A leucine on the helix near the target's C-terminus lay at the centre of a hydrophobic patch, with a methionine and an isoleucine about a turn away. From there the binding site ran across a strand to a series of polar, lysine-rich segments. The target was a thioredoxin domain-containing protein from Cytophagales, possibly one domain of it, and the binder was a 69-residue helical minibinder. Structures and outcomes alike were computed rather than measured, so every judgement of binding rests on a predicted interface.

Target sequence: MFSLFTTSKKGQPSVVKKPSKPRFAARLIIVKRHADWCAASKVMTPVFNDLKNRFDGREVLFVDFNYTNNTSRYQSDLLATALGVDRSVKKHAGTGFILLIDAETKQVIEKFTRRQSFEEMVNLVKDRLLESLEREKMIAQLQKEAGKGK

Starting binder: QLSKRQQLALNLLDQIERLLERQREIFREDRREGGDGDDDDEAADYYADAWNEEFSEIFRIAYKVLRSQ

Computed backbone of the complex, before any changes:
């Protein structure tokens, strides 16, 4: 005999989930640092859009941080904080460039300016995606239950 | 003689070291381009803090394996 009504929560494990960091669907975060008054920002806008099109459907999050005025700066700062990249982005003052950020470690791992060709940028993004996947696999393997059996 | 799990842990640490080297090179380039960017002393502190917070869990995972053999 058993009845789900004999005691409340009988048969449910006593699991209380603690709040955790948001999970990212992306492996990379590609940030454009932009201001309308910045000539380099205007040069990099089509480059950023071309990267978005090239990596559409891949595990890459594209974000435009606009610093043109106080309102856009405030919005950009809020989003950077929500993504956990505010500290890393601050290390690279200015506008008119693109940052490639590893989404797991939140670290800037490439900086794109007009000094690189688009093909170089594409290849670097591909390489960093592969490295992110390889790292994820290594960590998962190391965390398997054999690591718990002290 | 290293086990397969210890070799994997060393490979993970090696990838992280290469990632940190890329970060250091970008930081050096930013300082050179800024020339007299003396107002970026805070960037060095933030770099160190972010490095410790995000990487320490990865290092913990790897070193736990290396010590458990």
């Amino acid at each position: 005999m058993f009845s789900l009504f004999t005691t409340s929560k009988k048969g449910q494990p006593s699991v209380v989930k603690k709040p955790s960091k948001p999970r990212f669907a992306a492996r990379l975060i590609i940030v454009k640092r932009h201001a309308d008054w910045c000539a380099a920002s205007k040069v990099m806008t089509p480059v950023f859009n071309d990267l978005k099109n090239r990596f559409d459907g891949r595990e890459v999050l594209f974000v435009d941080f606009n610093y043109t005025n106080n309102t856009s700066r405030y919005q950009s700062d809020l989003l950077a904080t929500a993504l956990g990249v505010d500290r890393s982005v601050k290390k690279h003052a200015g506008t008119g460039f693109i940052l490639l950020i590893d989404a797991e470690t939140k670290q800037v791992i490439e900086k794109f300016t007009r000094r690189q060709s688009f093909e170089e940028m594409v290849n670097l993004v591909k390489d960093r995606l592969l490295e992110s996947l390889e790292r994820e696999k290594m960590i998962a393997q190391l965390q398997k239950e054999a690591g718990k059996g002290k | 003689q290293l086990s397969k799990r210890q070799q994997l842990a060393l490979n993970l640490l090696d990838q992280i070291e290469r990632l940190l080297e890329r970060q250091r090179e970008i930081f050096r380039e930013d300082r050179r381009e800024g020339g007299d960017g003396d107002d970026d002393d805070e960037a060095a502190d933030y770099y160190a803090d972010a490095w410790n917070e995000e990487f320490s869990e990865i290092f913990r995972i790897a070193y736990k394996v290396l010590r458990s053999q």

The binder's first helix spanned the site, from the target's central Leu142 to its Arg115, while the second and third helices contacted the flanks. Each variant was compared with the parent sequence, meaning the best design up to that point.

The first variant had glutamate in place of Tyr46, a residue of the binder's second helix that only grazed the target's Arg87 and Lys91. The modelled interaction got much weaker, and no reliable bound arrangement emerged. An acid might have suited these basic neighbours, and the tyrosine's faint contacts did not explain the loss.

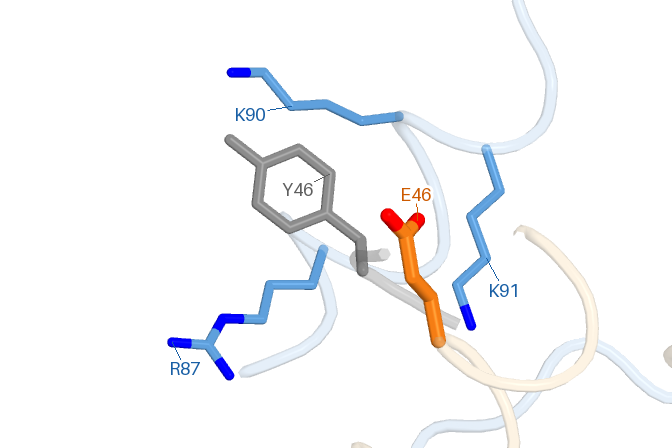
Glutamate in place of Tyr46, overlaid on the parent pose near target Arg87 and Lys91, with the old side chain gray, the new one orange and target residues blue. Only one of the repeated predictions is pictured each time, with dashes for its possible hydrogen bonds; the discussion ignores those that don't recur across predictions.

The next variant combined phenylalanine in place of Ala9, serine in place of Gln15, valine in place of Gln23 and glutamine in place of Tyr46. Ala9 had rested on the target's Leu142, Gln15 had hydrogen-bonded to its Arg135 and Glu131 backbone, and Gln23 to its Gln107. The modelled interface deteriorated sharply, leaving the binder's position uncertain. Lost hydrogen bonds or crowding at Leu142 could have contributed, but the effects were inseparable.

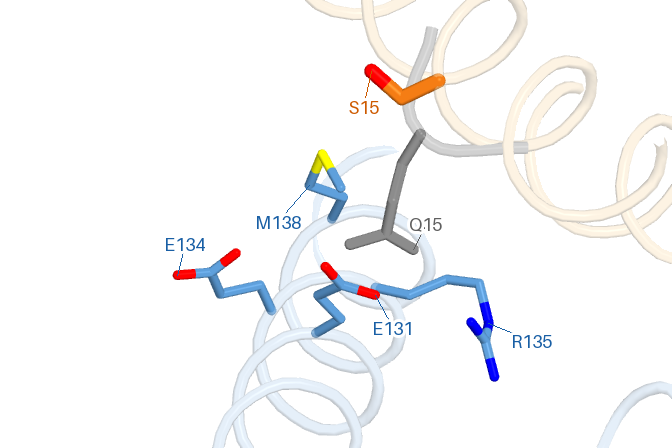
Serine in place of Gln15, overlaid on the parent pose beside target Glu131, Arg135 and Met138.

Phenylalanine in place of Gln23 altered a first-helix residue that both packed against and hydrogen-bonded to the target's Gln107. A much weaker modelled interaction followed, without a dependable pose. The ring offered no hydrogen-bonding group and was probably too bulky so close to the target's strand.

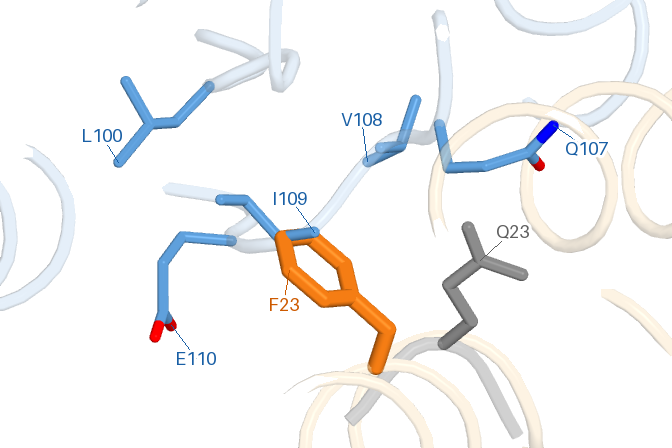
Phenylalanine in place of Gln23, overlaid on the parent pose near target Gln107, Val108 and Ile109.

Glutamate in place of Arg22 reversed a first-helix charge that formed a salt bridge with the target's Glu131 but also lay against its like-charged Arg128. The modelled interface deteriorated greatly, and the binder could not be placed with confidence. Any benefit near Arg128 may have been outweighed by the lost bridge and by repulsion from the target's Glu110 and Glu131.

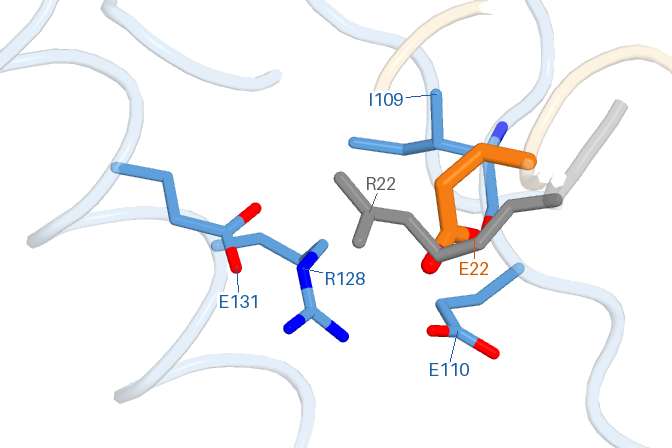
Glutamate in place of Arg22, overlaid on the parent pose among target Glu110, Arg128 and Glu131.

Valine in place of Ile61 shortened a third-helix side chain that lay against the target's Leu142 and Gln143. The modelled interaction became far weaker, with no convincing complex. Looser packing around Leu142 was a plausible cause, though the effect was large for the removal of one carbon.

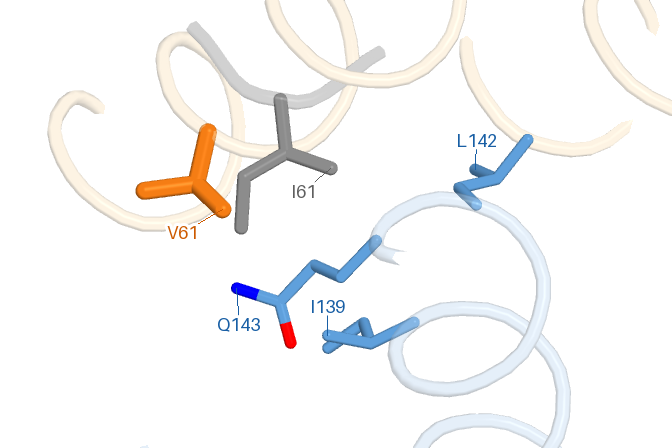
Valine in place of Ile61, overlaid on the parent pose by target Ile139, Leu142 and Gln143.

In the binder's first helix, valine in place of Leu8 changed a residue nestled against the target's Met138, Gln141 and Leu142. Here the modelled interface deteriorated severely and the docking became uncertain. Valine has less reach and is less favourable in helices, either of which might have loosened this hydrophobic contact.

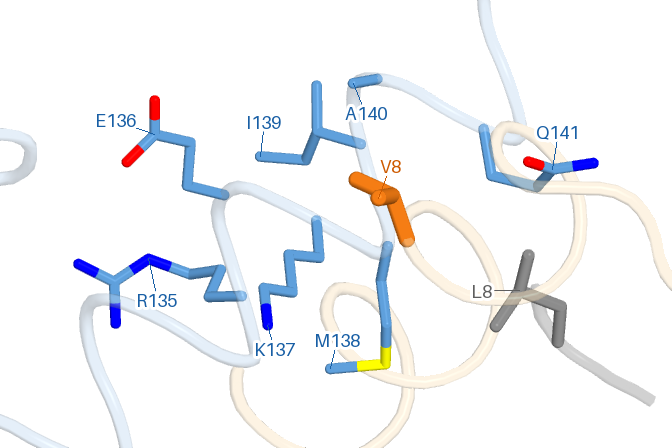
Valine in place of Leu8, overlaid on the parent pose near target Met138 and Gln141.

Another variant carried arginine in place of Tyr47, whose ring extended from the second helix to the target's Lys91. Its modelled interaction was much weaker, and no trustworthy pose was obtained. Aromatic rings pack well along lysine side chains, whereas arginine presumably brought unwelcome positive charge to an already basic patch.

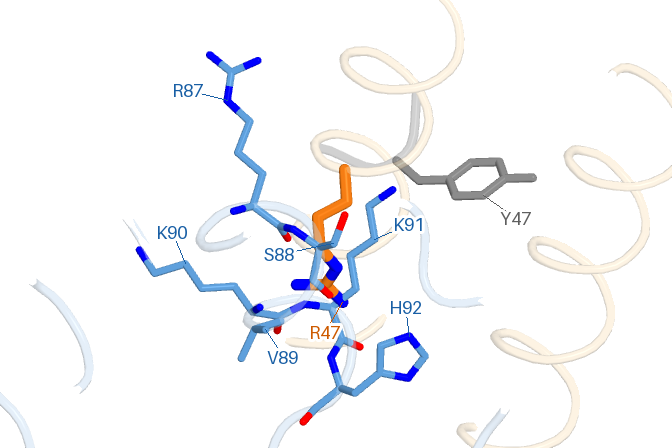
Arginine in place of Tyr47, overlaid on the parent pose near target Arg87, Lys90 and Lys91.

Glutamate in place of Arg5 affected the start of the first helix, where the arginine hydrogen-bonded to the backbone of the target's Leu142. The result was a large deterioration of the modelled interface, with the binding mode unresolved. Glutamate cannot ordinarily donate a hydrogen bond to a backbone carbonyl, so this attachment was probably lost.

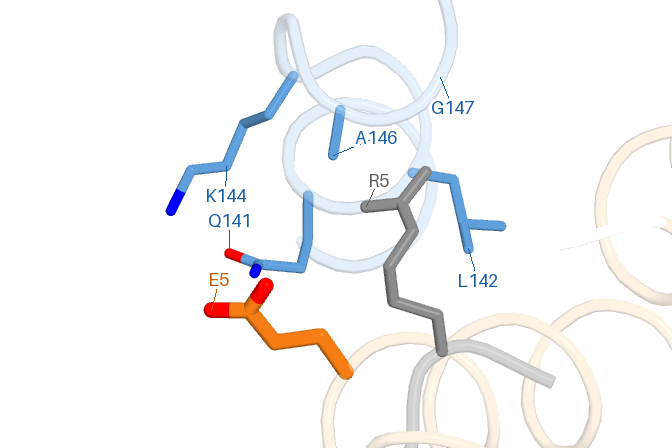
Glutamate in place of Arg5, overlaid on the parent pose near target Gln141, Leu142 and Ala146.

Glycine in place of Leu12 removed a first-helix side chain seated among the target's Arg135, Met138 and Ile139. The modelled interaction weakened drastically, and no credible complex remained. Glycine would be expected both to leave a gap in the hydrophobic contact and to destabilise the helix.

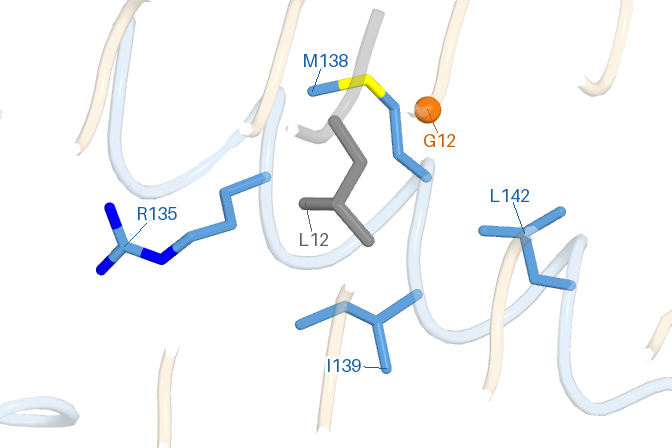
Glycine in place of Leu12, overlaid on the parent pose against target Arg135, Met138 and Ile139.

Threonine in place of Glu54 modified a third-helix residue that leaned on the target's Thr105. The modelled interface deteriorated markedly, and the binder's placement was unreliable. Threonine's short, branched side chain may have suited the helix poorly, but the original contact offered little explanation.

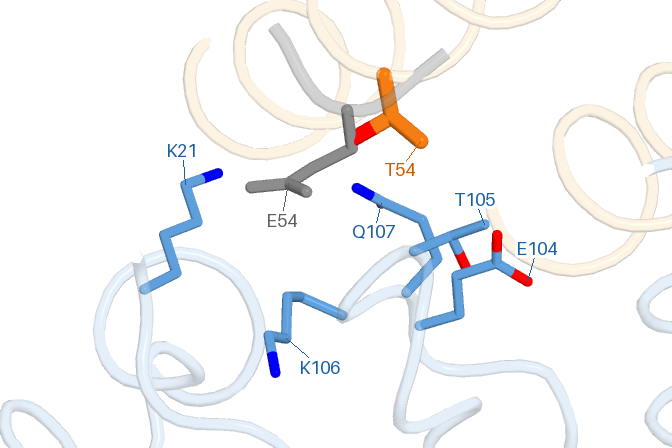
Threonine in place of Glu54, overlaid on the parent pose beside target Glu104, Thr105 and Lys106.

One variant brought together tyrosine in place of Leu8, aspartate in place of Asn11, arginine in place of Leu12 and aspartate in place of Glu54. Both leucines had packed around the target's Met138, which Asn11 merely brushed, and Glu54 had met its Thr105. The modelled interaction got far weaker and lacked a well-supported pose. A charge at position 12, facing the target's Arg135 and hydrophobic patch, was a reasonable suspect, although untested alone.

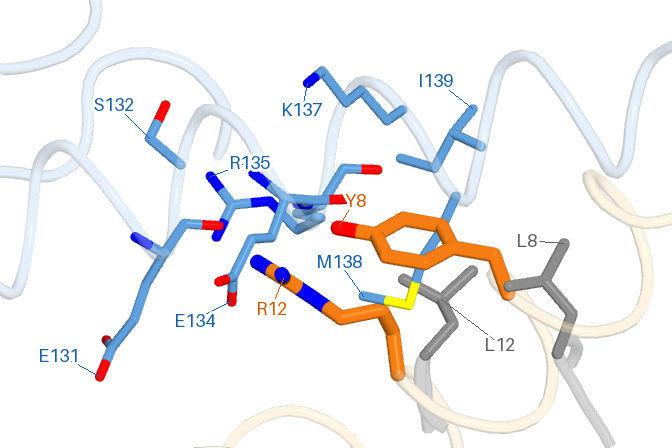
Tyrosine in place of Leu8 and arginine in place of Leu12, overlaid on the parent pose near target Arg135, Met138 and Ile139.

Methionine in place of Ala9 was then combined with methionine in place of Arg22, tryptophan in place of Tyr47 and leucine in place of Asp49. The old residues had contacted, respectively, the target's Leu142, its Arg128 and Glu131, its Lys91 and, marginally, its Arg87. A steep deterioration of the modelled interface left no dependable arrangement. The added bulk or the lost Arg22 salt bridge may have mattered, but no single replacement could be blamed.

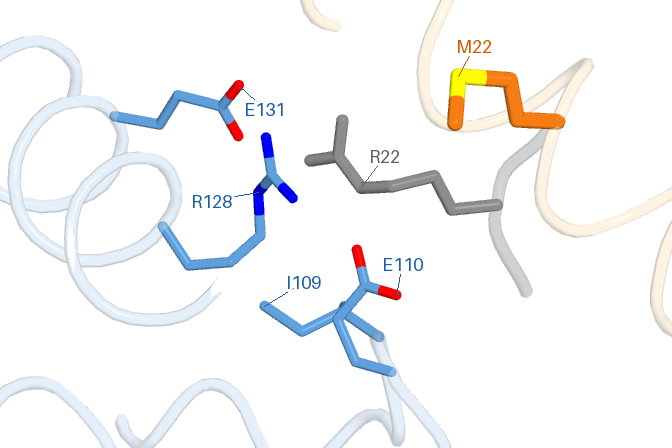
Methionine in place of Arg22, overlaid on the parent pose near target Ile109, Glu110, Arg128 and Glu131.

A further variant had tyrosine in place of both Leu8 and Asn11, isoleucine in place of Leu19 and arginine in place of Glu54. Leu8 and, faintly, Asn11 had touched the target's Met138, Leu19 its Ile109, and Glu54 its Thr105. The modelled interaction was much weaker, and the pose could not be trusted. Neighbouring rings might have crowded the target's helix, though the other replacements could equally have been responsible.

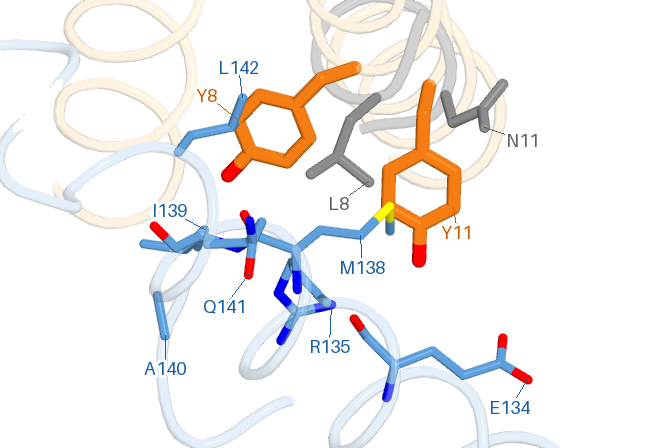
Tyrosines in place of Leu8 and Asn11, overlaid on the parent pose near target Met138, Gln141 and Leu142.

Serine in place of Gln23 shortened the binder side chain that lay against the target's Gln107 and hydrogen-bonded to it. The modelled interaction got much stronger, and this variant became the parent sequence. Ser23 kept a hydrogen bond to Gln107 and added one to the target's Val108 backbone. The binder's Leu20 also settled against Gln107, and its Phe27 against the target's Lys91. A small polar residue probably let the helix approach the strand while still hydrogen-bonding, a combination that neither phenylalanine nor valine offered.

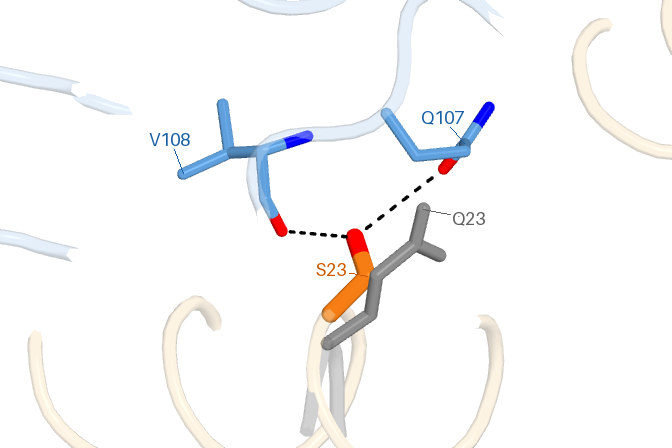
Serine in place of Gln23, beside target Gln107 and Val108.

The new parent received arginine in place of Asn11, tyrosine in place of Phe27, serine in place of Asp30 and lysine in place of Glu54. Asn11 had grazed the target's Met138, and Phe27 had packed on its Lys91. Asp30 had hydrogen-bonded to the target's His92 and formed a salt bridge with its Lys111, while Glu54 had lain against its Thr105 and Lys106. The modelled interface improved, and all four replacements were carried forward.

Arg11 remained peripheral and Tyr27 stayed on Lys91, while Ser30 hydrogen-bonded to both His92 and Lys111. Lys54 formed a salt bridge with the target's Glu104. Elsewhere, the backbones of the binder's Asp49 and Ala50 gained hydrogen bonds to the target's Arg87 and Gln107, respectively, and the binder's Asn52 gained one to the target's Thr105 backbone. This wider polar network may explain the gain, but no individual replacement could be credited.

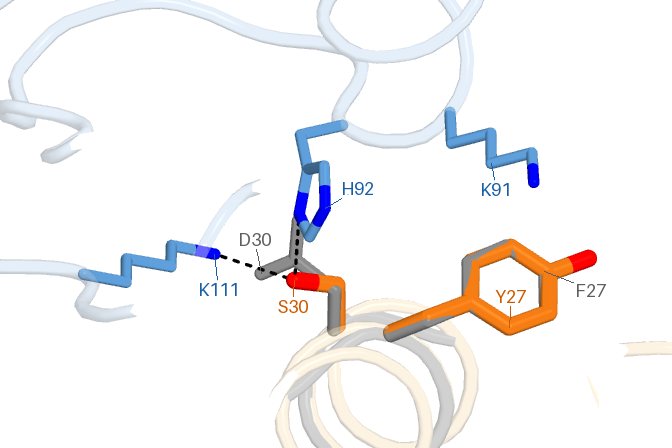
Serine in place of Asp30 and tyrosine in place of Phe27, with target Lys91, His92 and Lys111.

Leucine in place of Ala50 enlarged a second-helix residue whose backbone hydrogen-bonded to the target's Gln107. The modelled interaction got weaker. Leu50 made no consistent contact with the target, and the backbone bond from the binder's Asp49 to the target's Arg87 vanished, although the binder's Ser23 recovered a bond to Gln107 that the parent lacked. The larger side chain probably hindered the close approach of the second helix.

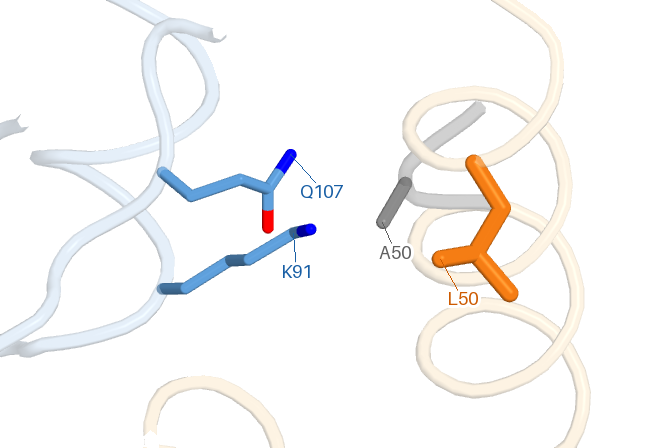
Leucine in place of Ala50, near target Lys91 and Gln107.

Glutamate in place of Tyr46 was also tested in this parent, where the tyrosine lightly touched the target's Lys91 and Gln107. The modelled interface deteriorated, though less than with the same replacement in the starting binder. Glu46 packed against Lys91 without forming a salt bridge. The binder's Ser23 regained its bond to Gln107, but its Asp49 and Ala50 lost their backbone bonds to the target. The tyrosine may therefore have helped position the second helix despite its slight direct contact.

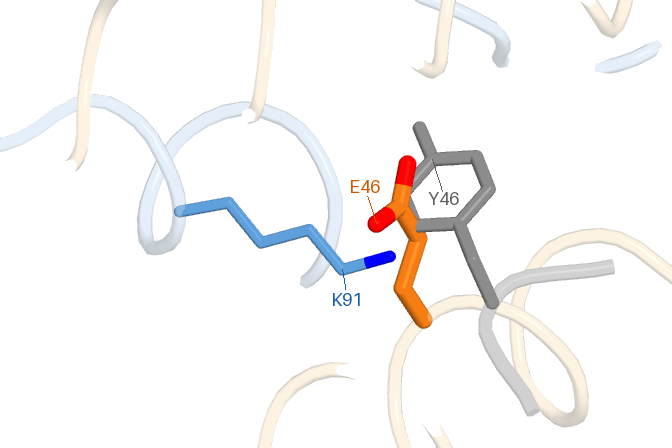
Glutamate in place of Tyr46 near target Lys91, with the parent binder overlaid on the variant's pose.

Serine in place of Phe55 removed a third-helix ring that lay across the target's Thr105 and Gln107. A weaker modelled interaction resulted. Ser55 scarcely reached Thr105, and the binder's Asp49 lost its backbone bond to the target's Arg87, while the binder's Ser23 again bonded to Gln107. The ring presumably supplied a broad packing surface that serine could not match.

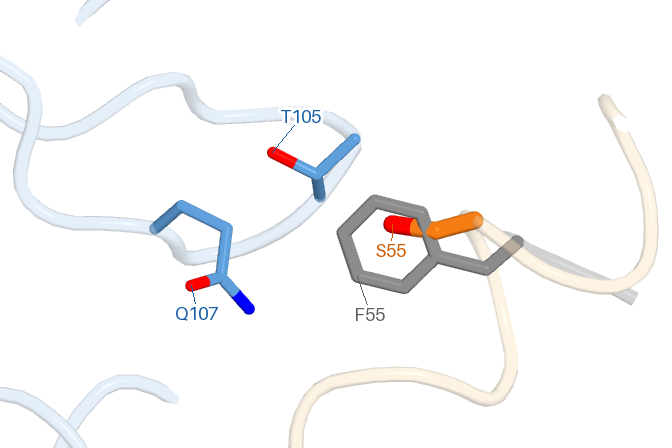
Serine in place of Phe55, beside target Thr105 and Gln107.

The best design overall thus carried Arg11, Ser23, Tyr27, Ser30 and Lys54. Its interface was confidently predicted, and its modelled interaction was much stronger than that of the starting binder.

Final binder: QLSKRQQLALRLLDQIERLLERSREIYRESRREGGDGDDDDEAADYYADAWNEKFSEIFRIAYKVLRSQ

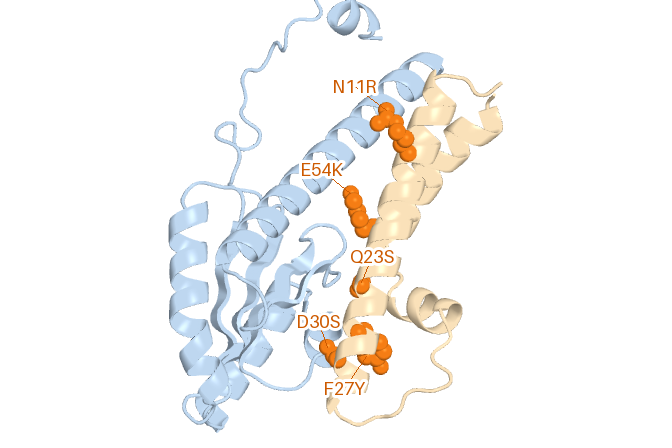
The whole final complex, with the target pale blue, the binder pale orange and side chains that differ from the start as orange spheres.

On the target's helix, the predictions favoured aliphatic packing around Met138, Ile139 and Leu142, supplied by the binder's Leu8, Leu12 and Ile61, with Arg5 and Gln15 hydrogen-bonding at the edges. Along the target's strand, they favoured a small hydrogen-bonding residue at binder position 23, the clearest single gain. It was flanked by the binder's Leu19 and Ile26 on the target's Ile109, and by its Arg22, finally paired with the target's Glu110. Around the target's Lys91, Thr105 and Gln107, they favoured aromatic rings at binder positions 46, 47 and 55 and a small residue at 50. The binder's Tyr27, Ser30 and Lys54 fitted well, but were supported only as a group with Arg11.

The predictions disfavoured shortening the hydrophobic side chains, reversing the charges at binder positions 5 and 22, adding bulk at 23 or 50, and exchanging the tyrosines at 46 and 47 for charged residues. Because even mild replacements left the starting binder without a reliable pose, its interface may have been marginal, so the lessons drawn from it were less specific than those from the later parents.